Student: A phenylalanine sits among acidic neighbours on a helix of arsenate reductase, and this antibody Fv is modelled against that surface.

The target sequence: MSEITIWHNPRCAKSRQTLELLRARGIEPKIVEYLKARPSVEQLRDAAKKLSARPADMMRKKEPAWRERDLNNAESDDDLFEAMFHEPVLIERPIVFRGDTAVIGRPPEAVLAII

The starting design: VH: EVQLVESGGGLVQPGGSLRLSCAASGFTLSKYNMNWVRQAPGKGLEWVGEIINERNLDTTHYAESVKGRFTISRDDSKNSLYLQMNSLKTEDTAVYYCAREAQERRSRFHYFTYIDPWGQGTTVTVSS VL: DIVMTQTPLSLSVTPGQPASISCKSSQSLLISPGHSLLNWVLQKPGQSPQRLIYEASNRFSGVPDRFSGSGSGTDFTLKISRVEAEDVGVYYCMQLYQAITFGQGTKLEIK

Folding the sequences together gives this model.
Amino acid sequence: MSEITIWHNPRCAKSRQTLELLRARGIEPKIVEYLKARPSVEQLRDAAKKLSARPADMMRKKEPAWRERDLNNAESDDDLFEAMFHEPVLIERPIVFRGDTAVIGRPPEAVLAII
Amino acid sequence: EVQLVESGGGLVQPGGSLRLSCAASGFTLSKYNMNWVRQAPGKGLEWVGEIINERNLDTTHYAESVKGRFTISRDDSKNSLYLQMNSLKTEDTAVYYCAREAQERRSRFHYFTYIDPWGQGTTVTVSS
Amino acid sequence: DIVMTQTPLSLSVTPGQPASISCKSSQSLLISPGHSLLNWVLQKPGQSPQRLIYEASNRFSGVPDRFSGSGSGTDFTLKISRVEAEDVGVYYCMQLYQAITFGQGTKLEIK
Repeated sequence: MSEITIWHNPRCAKSRQTLELLRARGIEPKIVEYLKARPSVEQLRDAAKKLSARPADMMRKKEPAWRERDLNNAESDDDLFEAMFHEPVLIERPIVFRGDTAVIGRPPEAVLAII
Repeated sequence: EVQLVESGGGLVQPGGSLRLSCAASGFTLSKYNMNWVRQAPGKGLEWVGEIINERNLDTTHYAESVKGRFTISRDDSKNSLYLQMNSLKTEDTAVYYCAREAQERRSRFHYFTYIDPWGQGTTVTVSS
Repeated sequence: DIVMTQTPLSLSVTPGQPASISCKSSQSLLISPGHSLLNWVLQKPGQSPQRLIYEASNRFSGVPDRFSGSGSGTDFTLKISRVEAEDVGVYYCMQLYQAITFGQGTKLEIK
């Protein structure tokens, strides 16, 4: 089976609930605390690809950094990836990866689609 | 004018402890990623560790050579950064700098990252 | 860790002559097209490091225009078109893509 990885924030209830759900199904994922181990730009692009999503769809638009960087008016996907690289708080969590696919655990049960 | 001033260096025996301080003026220290960098006598610059800005949860990271022995902390009320050094070794002998990691907007959506200011350094000597 | 390799490690230059320093990173420092997180700093004798270049090629205010940086991704160069006595010191490239790492330093001397 492909290794399962979770981009995790332990301060986030949905991130904790998703991890608990994986463990309840006998899965011990590789845990990446993305606020501590900041994703590279390549990893962010890969995440969007695996989510089959545009970068805006993996971002937290209510964060102060979103408004401060004027991201509603971003001119390219590169602007958004650059913003997530500099401000990891902008990354929606959790993101769960398996092989070539990923899902955002919102709700946590969404992860069941890829396990 | 933005400034960083290190203090607390001195002579200490192997196995000892020392706390370095870095006082910031002209900016709010907690808004920036802050770094400790050291330079052993006659050697190049070596990164020691960082504390990430408050918005990104004050996360700390350390070079492998100091992990478990050194702790970075910040006191917002004093606008000061600290490096607690425990279990000191002779190879920890160096001038220690604190340095601010800053971003500035270059264009509407692009920010560039740089290190400024650097402190003047404080010397730590670990010797029997 | 991203390893930064500088060449040469030592450079002795006649005043008025050019100098060139190479810096290579073990992985790409690009965050987007045209934006590499590579800085150059100078440490003059007895001083703290001081900023010279950001994003590979952009001089900070107050840096003389005889300094120029170039390169992208993994290969970078710092050039001094006409070396002056005040340019003596150790030049470091450093990457800011992740936890900071420095090149070994290039000591510039006047001969």

How should I read the results?

Tutor: The structures and binding effects are all model predictions, so experiments might show something different. Binder residues carry HC or LC for the heavy or light chain, and unlabelled residues, like that phenylalanine, Phe85, are the target's. Numbering runs sequentially along each chain. Each design is made from the running best and compared with it.

Student: Can you tell me whether HC Arg55Leu damages the interface?

Tutor: Yes, predicted binding suffers. This CDR-H2 arginine forms salt bridges with Glu68 and Glu87 while resting against Ala65 and Val89. Leucine only grazes Glu68 and Val89. A shorter, uncharged side chain cannot pair with those carboxylates, which probably explains the loss.

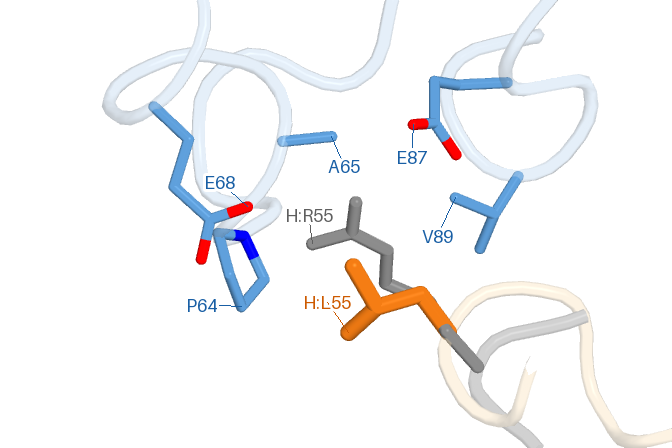
HC Arg55Leu is shown with the old side chain in gray, the new one in orange, and target residues including Glu68, Glu87 and Val89 in blue. Only one of the repeated predictions is pictured each time, with dashes for its possible hydrogen bonds; the description keeps to bonds found in a majority of the models.

Student: Is binding lost with LC Tyr97Ile?

Tutor: Yes, it is predicted to decline. In CDR-L3, the tyrosine lies against Ser40 and Phe85, hydrogen-bonds to Glu42 and the Val41 backbone, and holds Arg38 through its own backbone. Isoleucine keeps only a faint touch on Phe85. HC Glu50 and HC Ile52 pick up Arg38, but apparently cannot make up for the tyrosine.

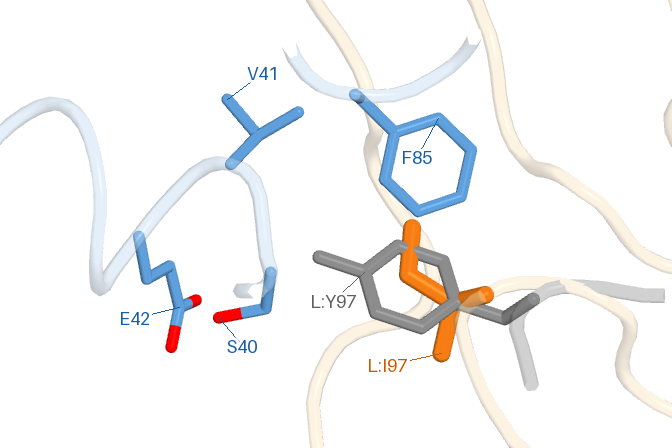
LC Tyr97Ile is shown with target Ser40, Val41, Glu42 and Phe85.

Student: What's the effect of HC Arg55Asp/Asn56Phe on binding?

Tutor: Negative, in the model. The salt bridges to Glu68 and Glu87 disappear again. Next door, phenylalanine trades the asparagine's hydrogen bond to the Val89 backbone for contact with Leu35, Glu87 and Pro88. Reversing the charge near those glutamates is a plausible cause, though the phenylalanine's share cannot be separated out.

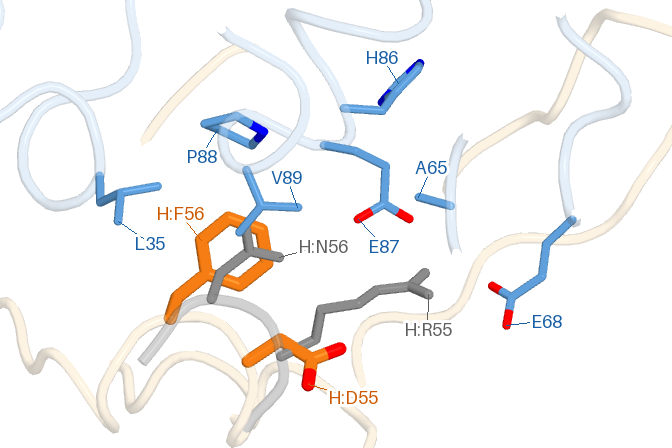
HC Arg55Asp/Asn56Phe is shown with target Leu35, Glu68, Glu87, Pro88 and Val89.

Student: Would HC Phe109Glu count as affinity-maturing?

Tutor: No, it erodes predicted affinity. This CDR-H3 ring spreads across Asp70, Asn73, Ala74, Glu75 and Asp79. Glutamate covers less of that patch and puts negative charge beside Glu75 and Asp79, so repulsion is a likely contributor. Asp70 also switches its salt bridge from HC Arg108 to HC Arg105.

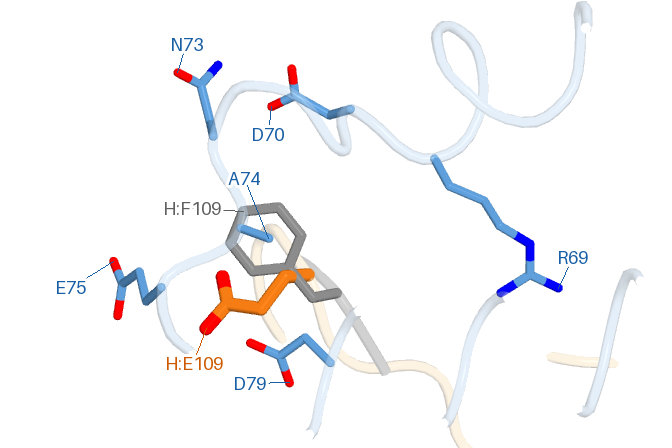
HC Phe109Glu is shown with target Asp70, Asn73, Glu75 and Asp79.

Student: How would you categorise HC Asn56Gln: affinity-enhancing, affinity-reducing or affinity-neutral?

Tutor: Affinity-enhancing, by prediction, and it replaces the starting design as the running best. Glutamine keeps the amide but reaches one carbon farther, giving up the bond to the Val89 backbone and settling against Pro88. The extra reach may fit better, although the contacts alone don't explain the gain.

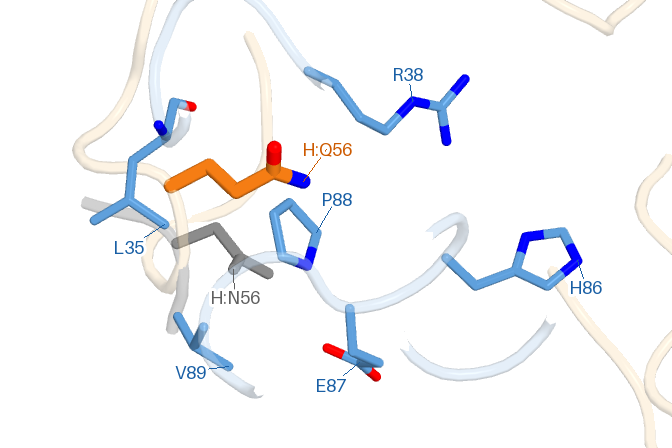
HC Asn56Gln is shown with target Leu35, Pro88 and Val89.

Student: Does HC Gln56Met/Tyr111Glu damage the interface?

Tutor: Yes, binding is expected to suffer. Methionine keeps Pro88 and adds Leu35. In CDR-H3, glutamate replaces the tyrosine's packing against Arg69 with a salt bridge and touches His86. However, HC Gln103 loses its hydrogen bond to Arg69, HC Arg105 ends up near that same positive charge, and HC Leu57 leaves Leu35. These costs may outweigh the new bridge, and either mutation could be responsible.

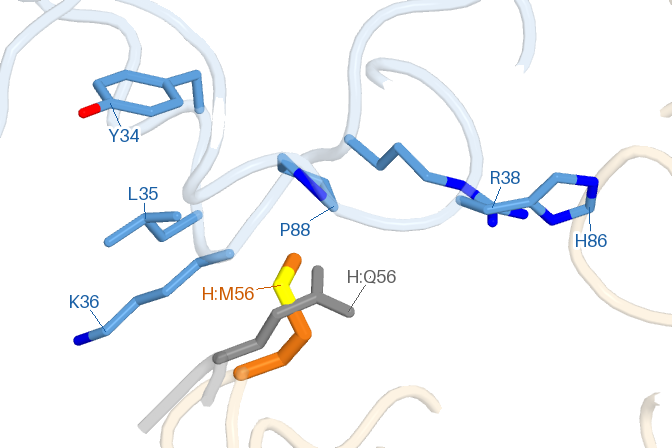
HC Gln56Met is shown with target Leu35, Lys36 and Pro88.

Student: Is any binding lost with LC Leu37Tyr?

Tutor: Yes, modelled binding falls sharply. The CDR-L1 leucine rests on Phe85, whereas tyrosine leaves it to lean on and hydrogen-bond to His86. HC Arg55 also slips off Val89. The ring may be too bulky for this spot, but the contacts don't account for so large a drop.

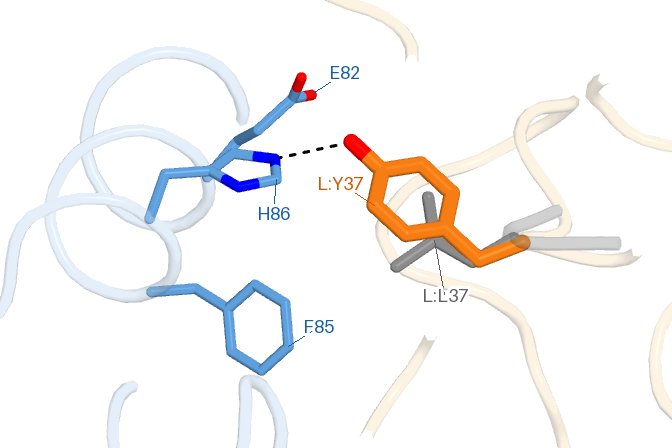
LC Leu37Tyr is shown with target Glu82, Phe85 and His86.

Student: What does HC Gln103Leu do to binding?

Tutor: Neutral, as predicted here. Leucine keeps this CDR-H3 position against His86 but cannot make the glutamine's hydrogen bonds to Arg69 and His86. Those bonds seem to add little overall, perhaps because water competes for them. The running best keeps glutamine.

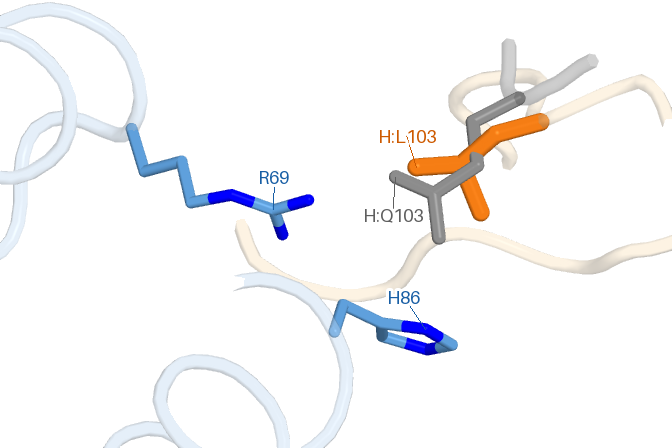
HC Gln103Leu is shown with target Arg69 and His86.

Student: Would HC Arg108Tyr/LC Leu37Thr mature affinity?

Tutor: No, computed affinity erodes. The CDR-H3 arginine has a salt bridge with Asp70 and touches Asn73. Tyrosine still meets Asp70 and hydrogen-bonds to it, but has no charge to offer. Meanwhile, threonine loses the leucine's hold on Phe85 and finds no lasting partner. Either loss could matter.

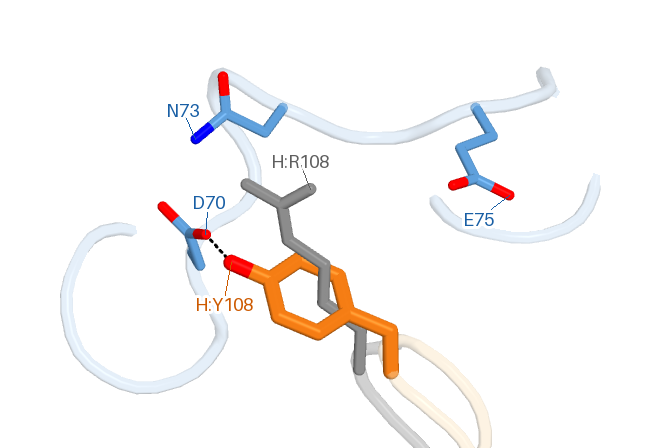
HC Arg108Tyr is shown with target Asp70, Asn73 and Glu75.

Student: Which category fits HC Leu57Glu/Thr113Asp: enhancing, reducing or neutral?

Tutor: Affinity-neutral in the prediction, so neither mutation is carried forward. The CDR-H2 leucine touches Arg11 and Leu35, while glutamate gains a salt bridge to Arg11 and lets go of Leu35. In CDR-H3, aspartate hydrogen-bonds to His86, which threonine only brushes, but HC Gln103 loses its own bond there. The exchanges may simply cancel.

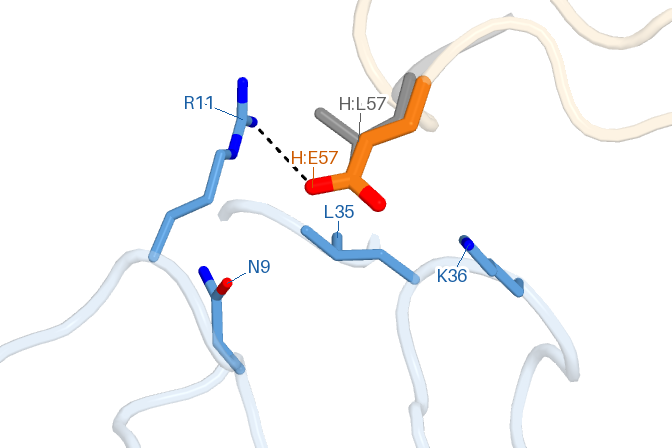
HC Leu57Glu is shown with target Arg11 and Leu35.

Student: Can you say whether LC Ser32Ala harms the interface?

Tutor: Binding is predicted to hold. This CDR-L1 serine hydrogen-bonds to Glu82 and contacts Asp78, whereas alanine just skims Arg45 and Glu82. The hydroxyl therefore looks dispensable, but with nothing gained, serine stays.

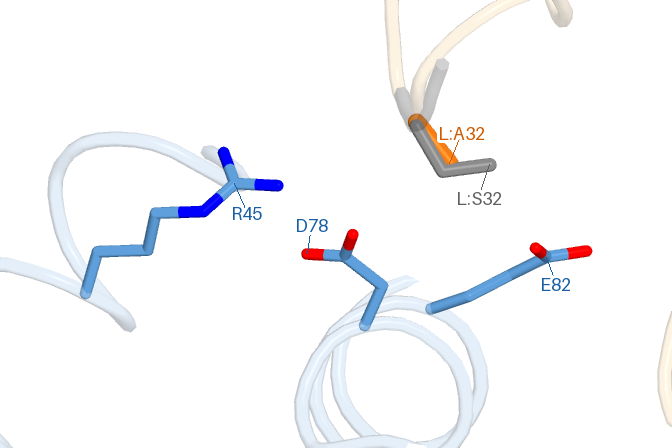
LC Ser32Ala is shown with target Arg45, Asp78 and Glu82.

Student: Is binding lost with HC Phe109His/LC Ile31Ala?

Tutor: No, it's preserved in the model. Histidine covers most of the phenylalanine's patch, missing Asp79 but adding hydrogen bonds to the Asp70 and Asn73 backbones. In CDR-L1, alanine keeps Glu82 and Phe85 while losing Val41 and a backbone bond to Arg45. Both mutations may be harmless, or one may offset the other. The running best is unchanged.

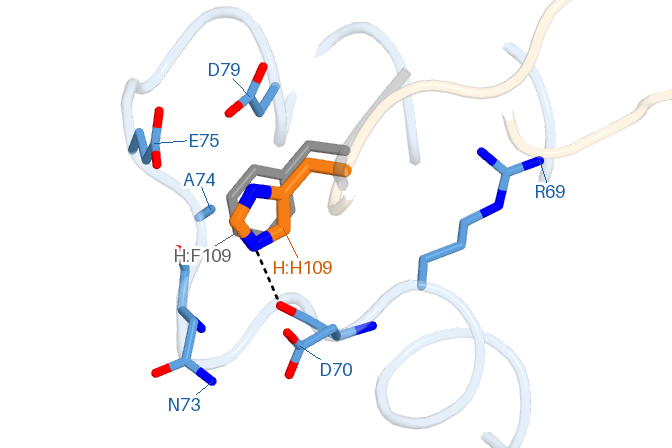
HC Phe109His is shown with target Asp70, Asn73, Ala74 and Glu75.

Student: How does HC Thr59Tyr/LC Leu37Ala affect binding?

Tutor: Positively, according to the prediction, and both mutations join the running best. In CDR-H2, threonine reaches only Lys36, while the broader tyrosine lies against Leu35 as well. Alanine gives up Phe85 and has no stable contact with the target. The gain could come from wider aromatic packing, less crowding at LC position 37, or both, since neither mutation is tested alone.

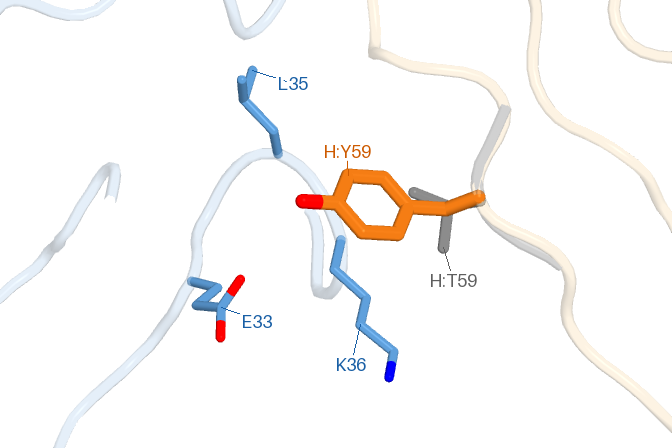
HC Thr59Tyr is shown with target Glu33, Leu35 and Lys36.

Student: Is HC Gln56Leu an affinity-maturing mutation?

Tutor: No, affinity is expected to erode. In the running best, glutamine contacts Pro88 and Val89, and leucine retains only Pro88. Since glutamine also outperforms asparagine, this position seems to favor length combined with a polar tip.

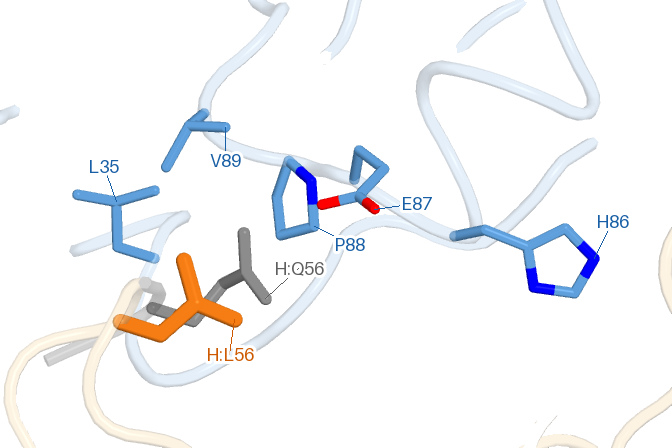
HC Gln56Leu is shown with target Leu35, Pro88 and Val89.

Student: Categorise HC Ile52Leu: enhancing, reducing or neutral?

Tutor: Affinity-enhancing in the model, making this the running best. The CDR-H2 isoleucine has no persistent target contact, while leucine lightly touches Leu35 and Lys36. The framework residue HC His61 now rests against Lys36, although HC Gln103 loses its hydrogen bond to His86. Moving the side chain's branch point may help this region settle against the target loop.

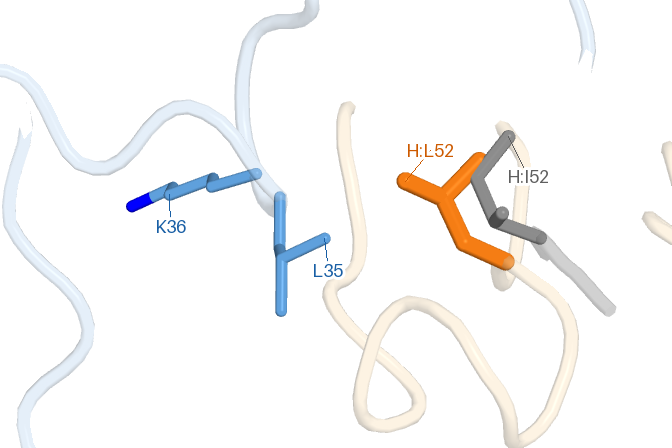
HC Ile52Leu is shown with target Leu35 and Lys36.

Student: Does LC Ile31Arg/Ser32Arg damage the interface?

Tutor: Yes, predicted binding suffers badly. LC Arg32 replaces the serine's hydrogen bond to Glu82 with salt bridges to Asp79 and Glu82. LC Arg31 keeps Phe85, leaves Glu82, and picks up Val41 and Arg45. But LC Tyr97 loses its bonds to Arg38 and the Val41 backbone, along with its contact with Phe85. The long arginines probably displace that tyrosine, at a cost their charge pairing cannot repay.

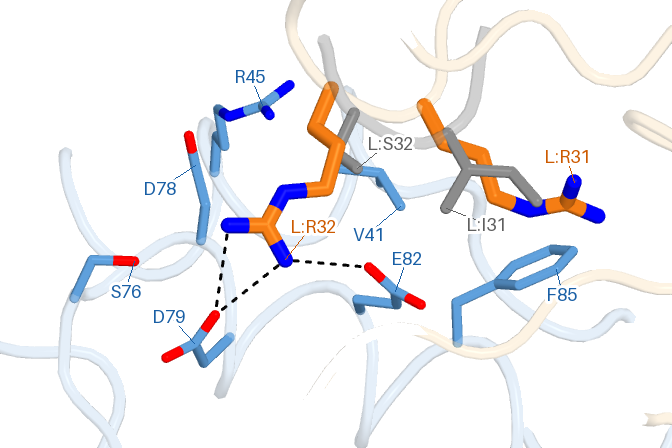
LC Ile31Arg/Ser32Arg is shown with target Val41, Arg45, Asp79, Glu82 and Phe85.

Student: Which design is best overall?

Tutor: The one carrying HC Ile52Leu/Asn56Gln/Thr59Tyr and LC Leu37Ala. It is predicted to bind far better than the start, and its interface is modelled with confidence. In that complex, HC Gln56 also hydrogen-bonds to the Leu35 backbone, and HC Tyr59 to Glu33.

Its sequence: VH: EVQLVESGGGLVQPGGSLRLSCAASGFTLSKYNMNWVRQAPGKGLEWVGEILNERQLDYTHYAESVKGRFTISRDDSKNSLYLQMNSLKTEDTAVYYCAREAQERRSRFHYFTYIDPWGQGTTVTVSS VL: DIVMTQTPLSLSVTPGQPASISCKSSQSLLISPGHSALNWVLQKPGQSPQRLIYEASNRFSGVPDRFSGSGSGTDFTLKISRVEAEDVGVYYCMQLYQAITFGQGTKLEIK

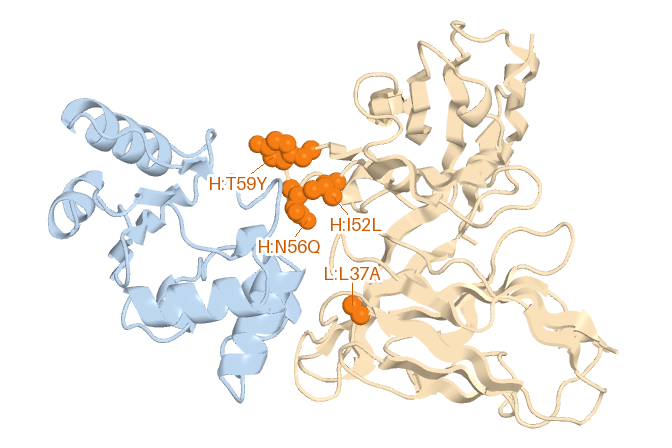
The whole final complex shows the target in pale blue and the binder in pale orange, with side chains that differ from the start as orange spheres.

Student: So what does this target want from a binder?

Tutor: The predictions favor arginine at HC 55 to pair with Glu68 and Glu87, tyrosine at LC 97 against Arg38, Val41 and Phe85, and a ring at HC 109 over the acidic patch around Glu75. Arginine at HC 108 may help beside Asp70, though that evidence comes from a paired mutation.

Every predicted gain involves CDR-H2, near Leu35, Lys36 and Pro88: leucine at HC 52, glutamine at HC 56, and tyrosine at HC 59 together with a small alanine at LC 37. The side-chain hydrogen bonds from HC 103 and LC 32 appear optional.

The predictions argue against removing the positive charge at HC 55, putting an acid at HC 109, placing a bulky tyrosine at LC 37, or installing arginines together at LC 31 and 32. Even on this acidic surface, a new salt bridge seems a poor trade if it unseats the residues already carrying the interface.